The target was the flagellar protein FliL from Pseudoalteromonadaceae: MNRICIALMAFLLVCVSTNSRAESTVGYFGFEPDIITNYIGQSNKKLGYVRVTVDLMLDDVSNIAVVEHHTPLLRDAIVQILSKEPEETIKSLTGREEIRQRCAEKLKTLLKEETGQEIIREVLFTKYLYH

The starting design was a 70-residue minibinder: DEPLKILLKDAKDFFKFFKGLKPNSPDYKKYKKIIKRLIIHRIIQTINIGSGEEAKRNVKILIELLKKVQ

The site on FliL had a helical side, including P72, L73, R75, D76 and V79, and a side of strands and loops, including P33, I36, T37, N38, L47, Y49 and R51. The binder met it mainly with its first two helices, and began with salt bridges from its D10, K30 and R37 to the target's R75, E114 and D76, respectively. All structures and binding changes described here were computed, not measured. Each trial altered the parent, meaning the best design up to that point.

Trial 1 made I6->W in the binder's first helix, and predicted affinity decreased. I6 had rested against the target's P33 and I36, whereas the tryptophan variant could not be placed reliably on FliL. The large ring probably did not fit the available space, and I6 stayed.

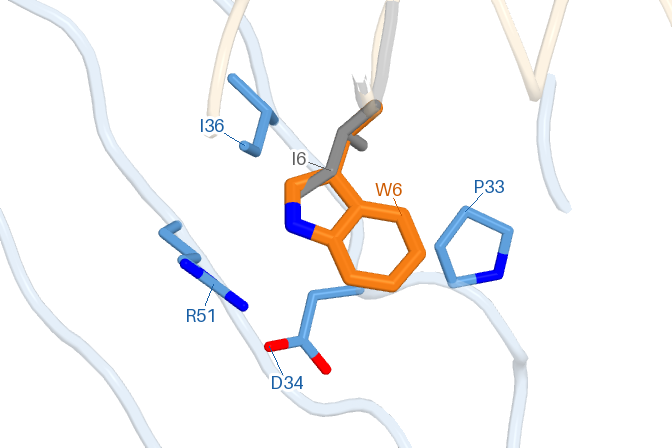
I6->W is overlaid on the parent's pose near target P33, D34, I36 and R51, with the old side chain gray, the new one orange and the target's residues blue. In every panel, a dashed line is a polar contact in that particular model; the text counts only contacts that most of the models share.

In trial 2, D10->E in the first helix was predicted to be advantageous. Glutamate kept the salt bridge to target R75 and added packing against both R75 and P33, while binder Q45 gained contact with target N38. The extra methylene plausibly let the same charge sit more snugly on the surface. This variant became the parent.

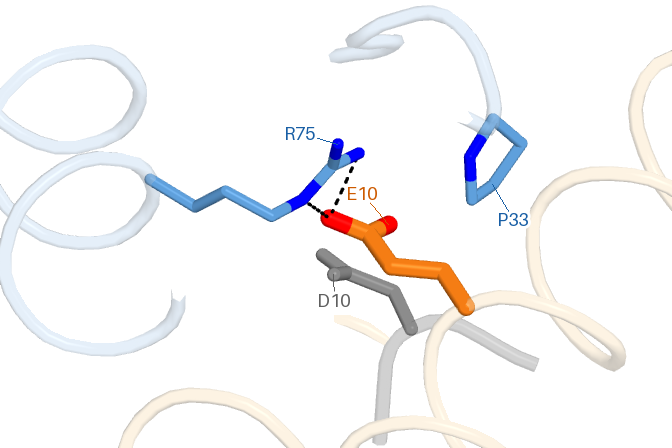
D10->E is shown with target P33 and R75.

Trial 3 introduced E10->Q, and predicted affinity decreased sharply. Where E10 had engaged target P33 and R75, no dependable binding arrangement emerged. Glutamine is nearly the same size as glutamate but neutral, so the comparison points to the negative charge as the important feature. E10 was retained.

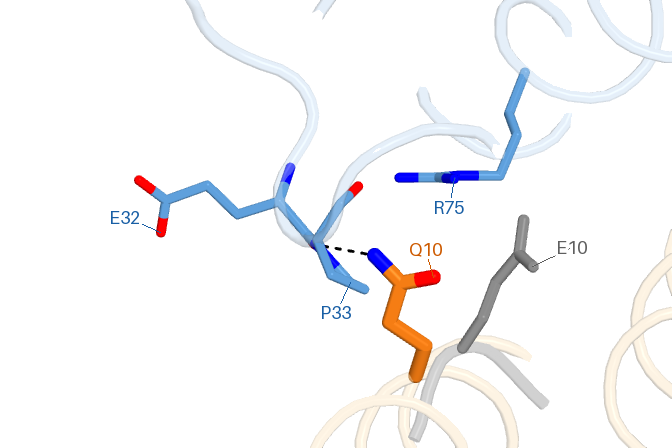
E10->Q is shown with target E32, P33 and R75.

Trial 4 combined E10->S with I49->A, a pair predicted to be severely damaging. Serine removed the charge facing target R75, alanine shortened a second-helix side chain that had lain against target Y49, and the binder's placement became uncertain. The lost charge could be explanation enough, given trial 3, so the cost of I49->A remained unknown. Neither was kept.

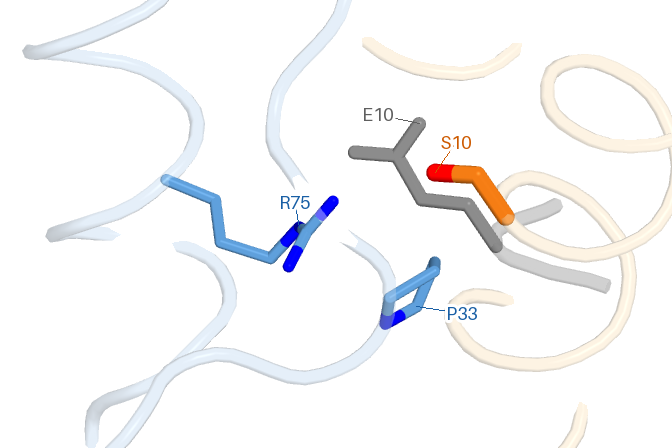
E10->S appears beside target P33 and R75.

With P3->Y and R37->K in trial 5, predicted affinity decreased. Near the start of the first helix, P3 had touched target Y49; tyrosine also reached I36 and R51 and hydrogen-bonded to H131. In the second helix, K37 preserved the salt bridge to target D76. However, binder I34 lost contact with target L73 and D76, and binder Q45 lost its packing against N38. Gains at one edge may have come at the expense of fit elsewhere, though neither substitution could be blamed alone. The parent stood.

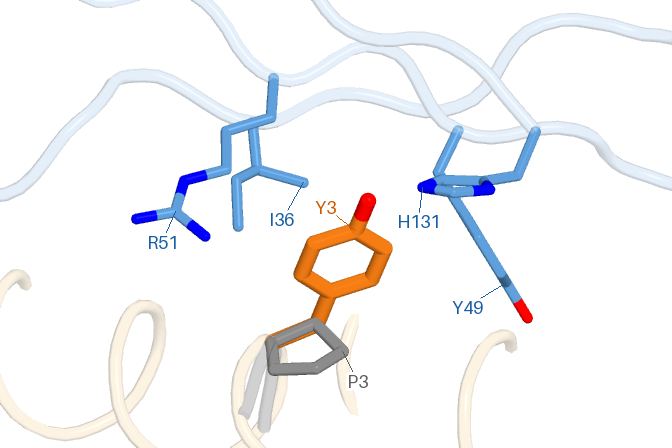
P3->Y is shown among target I36, Y49, R51 and H131.

Trial 6 paired R37->I with R42->E in the second helix and was predicted to be highly damaging. R37 had formed a salt bridge with target D76, while R42 only grazed target I36 and V79. The variant had no trustworthy docked structure. Removing two positive charges and adding a negative one near an acidic residue was plausibly unfavorable, but the two effects were not separated. Both were discarded.

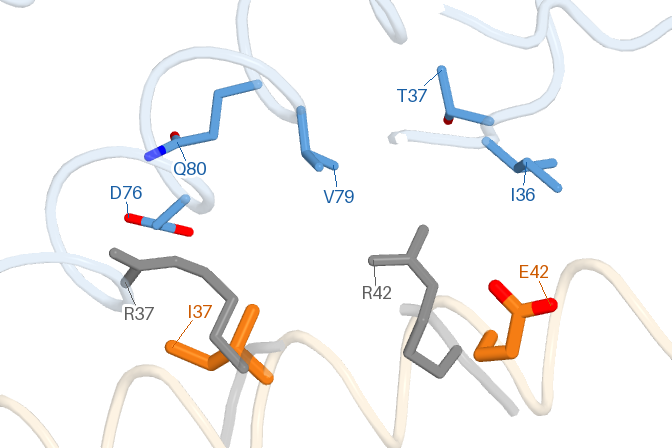
R37->I and R42->E are overlaid on the parent's pose near target I36, T37, D76, V79 and Q80.

Q45->K, in trial 7, brought a large decrease in predicted affinity. From the second helix, Q45 had nestled against target T37 and N38 and hydrogen-bonded to the N38 backbone. With lysine, the complex could not be modelled with confidence. A neutral amide can both donate and accept hydrogen bonds, which probably suited this strand better than a longer, charged donor. Q45 remained.

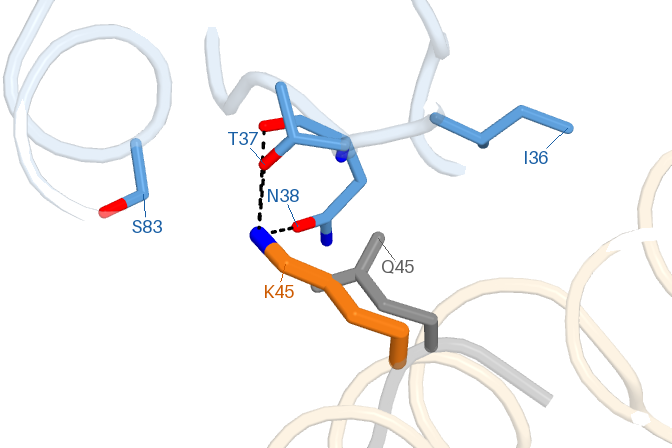
Q45->K is shown with target I36, T37, N38 and S83.

Trial 8 made N48->H near the end of the second helix, and it was predicted to be tolerated. Histidine kept the contact with target L47 but gave up the packing and hydrogen bond to target N38, suggesting that those interactions contributed little here. With no clear gain, it was not carried forward.

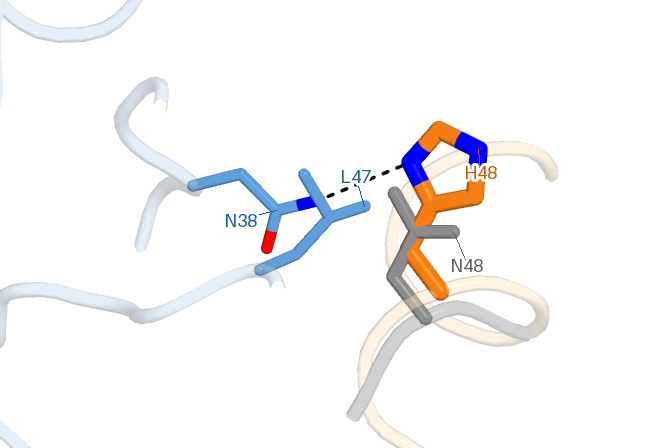
N48->H appears beside target N38 and L47.

In trial 9, D1->N and H41->N together increased predicted affinity. Binder position 1 had no persistent contact with FliL before or after. In the second helix, H41 had leaned on target V79, which the smaller asparagine only brushed. These contacts did not explain the gain or show which substitution produced it. Both passed into the new parent.

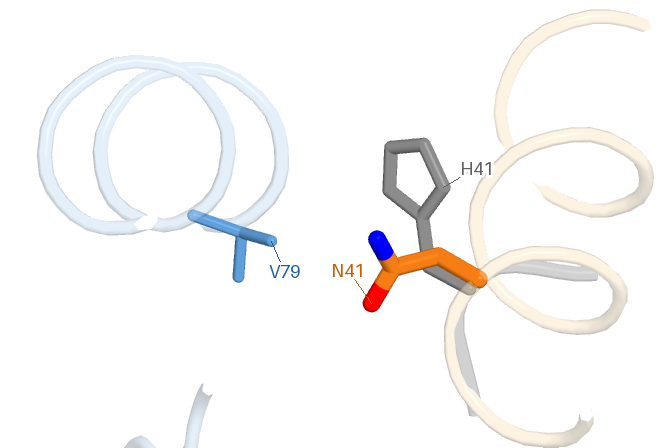
H41->N is shown with target V79.

Trial 10 tested I6->A, leaving predicted affinity essentially unchanged. I6 had contacted target P33, I36 and R51; alanine scarcely reached the first two, and binder Q45 lost a hydrogen bond to target T37. Read alongside trial 1, this suggested that position 6 could spare bulk more easily than take on more. The parent kept I6.

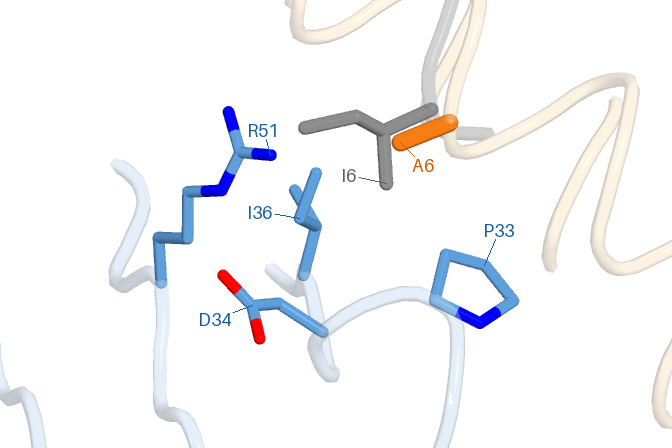
I6->A is shown among target P33, D34, I36 and R51.

The substitution in trial 11, L7->I in the first helix, was predicted to be damaging. Both isomers touched target I36, but binder Q45 lost its hydrogen bond to the backbone of target N38. Isoleucine branches closer to the main chain and may have shifted how the helices sat, so even a conservative exchange could have acted at a distance. L7 stayed.

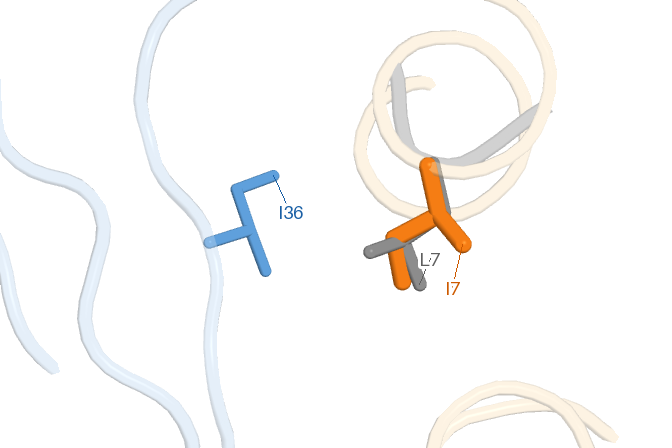
L7->I appears beside target I36.

Trial 12 made S25->G in the loop between the first two helices, and predicted affinity increased. Neither residue made lasting contact with FliL. The only new feature was binder D27 lying near target E114, a pairing of like charges that does not explain a gain. Glycine may have eased the turn through its greater backbone freedom. The variant became the parent.

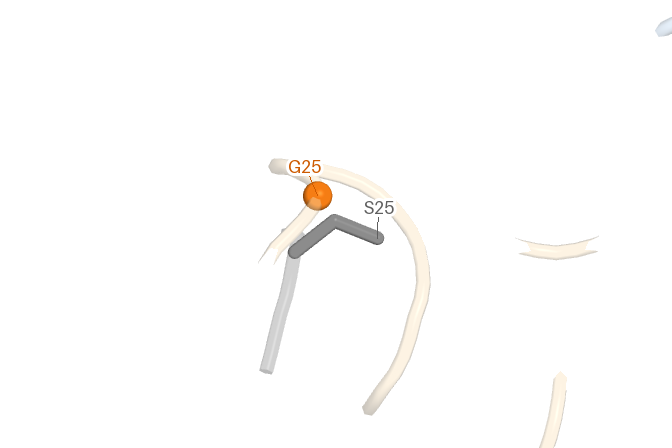
S25->G is shown, with no target residue near enough to draw.

In trial 13, R42->S was predicted to be strongly advantageous. In this parent R42 had hydrogen-bonded to the backbone of target I36. Serine had no stable target contact, and binder E10 lost its packing against R75 while keeping the salt bridge. Contacts alone therefore did not account for the result. One possibility is that the long, charged arginine crowded the interface or was costly to strip of water. S42 was carried forward.

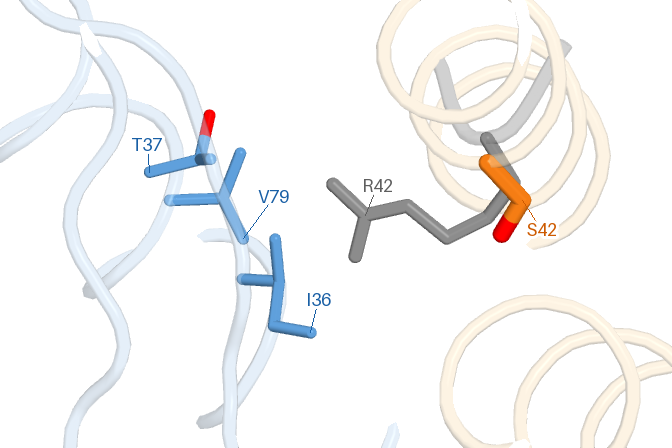
R42->S is shown with target I36, T37 and V79.

Trial 14 introduced N41->I, and predicted affinity decreased. By now N41 was hydrogen-bonding to target T37 and the backbone of I36, and isoleucine exchanged those bonds for contact with V79. Binder Q45 also left target N38 and bonded to the I36 backbone instead. Added packing by binder P3 and E10, against target Y49 and R75, apparently did not compensate for the disturbed polar network. N41 was retained.

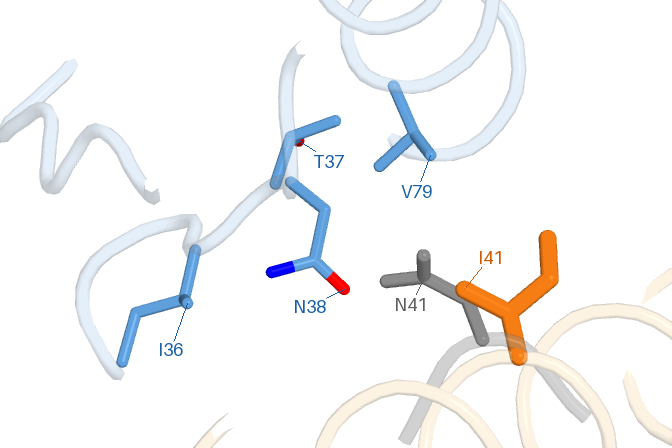
N41->I is shown among target I36, T37, N38 and V79.

F17->L and L38->D, made together in trial 15, were predicted to be severely damaging. From the first helix F17 had covered target H69 and P72, and from the second L38 had met P72 and D76. No reliable binding mode was found for the variant. Putting a carboxylate into a hydrophobic contact beside D76 was a likely cause, although losing the aromatic ring may also have mattered. Neither was kept.

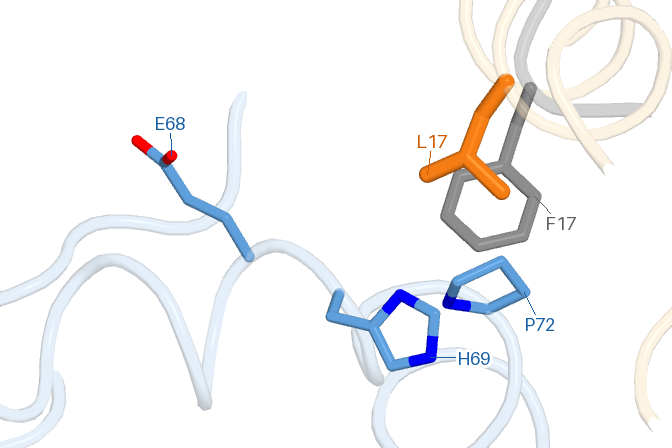
F17->L is overlaid on the parent's pose near target E68, H69 and P72.

Trial 16 made I35->W in the second helix, which decreased predicted affinity. I35 had sat against target P72, but tryptophan, despite its size, made no consistent contact with FliL. Binder E10 regained packing against R75. The ring probably could not occupy the space that isoleucine filled, and the parent stood.

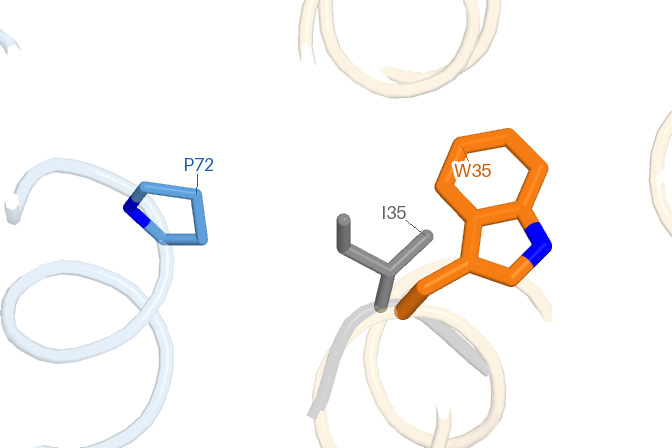
I35->W appears beside target P72.

In trial 17, E2->Q at the start of the first helix was predicted to be tolerated. The salt bridge to target R51 gave way to a glancing contact. The same exchange had been very costly at position 10, so this bridge, perhaps more exposed to water, seemed to matter much less. The parent kept E2.

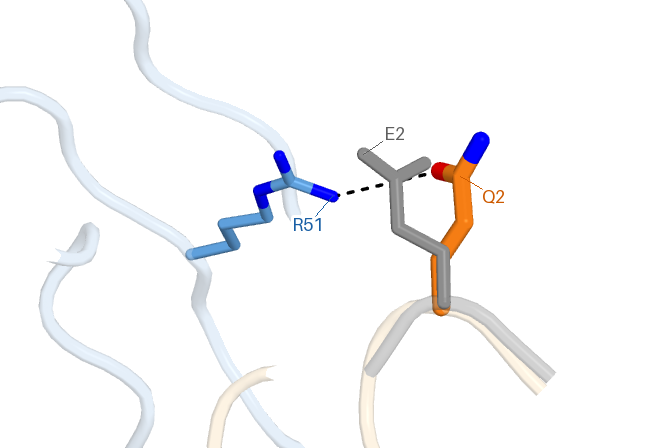
E2->Q is shown with target R51.

Trial 18 tested I35->A, which was predicted to be damaging. Alanine lost the contact with target P72, and binder F17 lost contact with target H69, although E10 again added packing against R75. Since both a larger and a smaller residue fared worse, position 35 appeared to need a medium-sized hydrophobic side chain. I35 stayed.

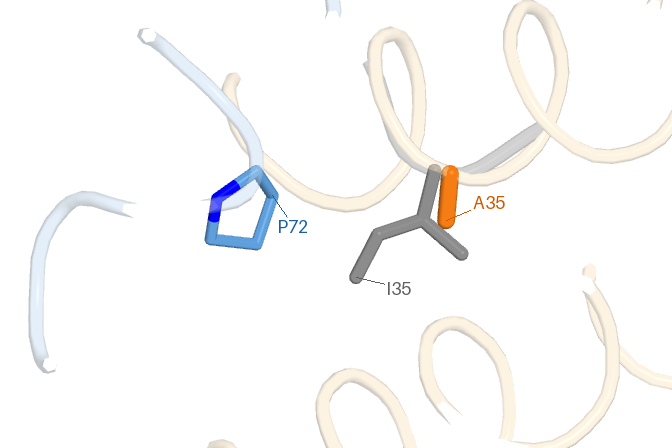
I35->A is shown with target P72.

The best design overall was the one from trial 13: NEPLKILLKEAKDFFKFFKGLKPNGPDYKKYKKIIKRLIINSIIQTINIGSGEEAKRNVKILIELLKKVQ

It carried D1->N, D10->E, S25->G, H41->N and R42->S. Its predicted affinity was far greater than that of the starting design, and its interface was modelled with confidence.

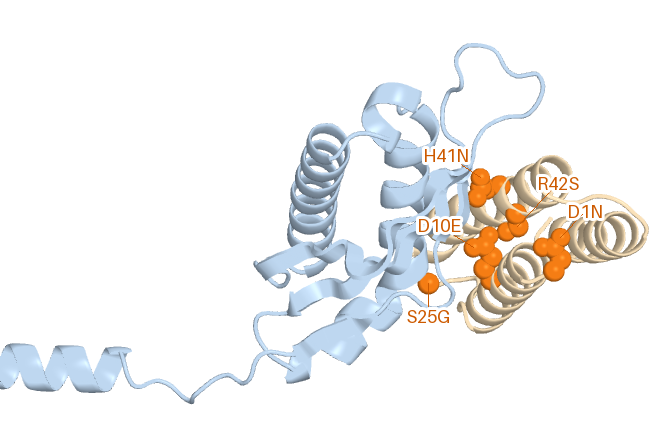
The whole final complex is shown with the target pale blue, the binder pale orange and the side chains that differ from the start as orange spheres.

On the helical side of FliL, the predictions favored a negative charge at binder position 10 facing target R75, with glutamate preferred to aspartate. They also favored hydrophobic cover for target P72 from binder F17, I34, I35 and L38, although only I35 was tested alone. Binder R37 and K30 supplied positive partners for target D76 and E114, but their individual worth was not isolated. On the strand side, the preference was for neutral amides at binder positions 41 and 45, hydrogen-bonding along target I36 to N38, with leucine at 7 against I36. A small serine at 42 and a loop glycine at 25 were favored without steady contact of their own, while positions 2, 6 and 48 allowed some latitude. The predictions argued against neutralizing position 10, against tryptophan at 6 or 35, and against alanine at 35, isoleucine at 7 or 41, arginine at 42, lysine at 45 and, less certainly, an acid at 38 beside target D76.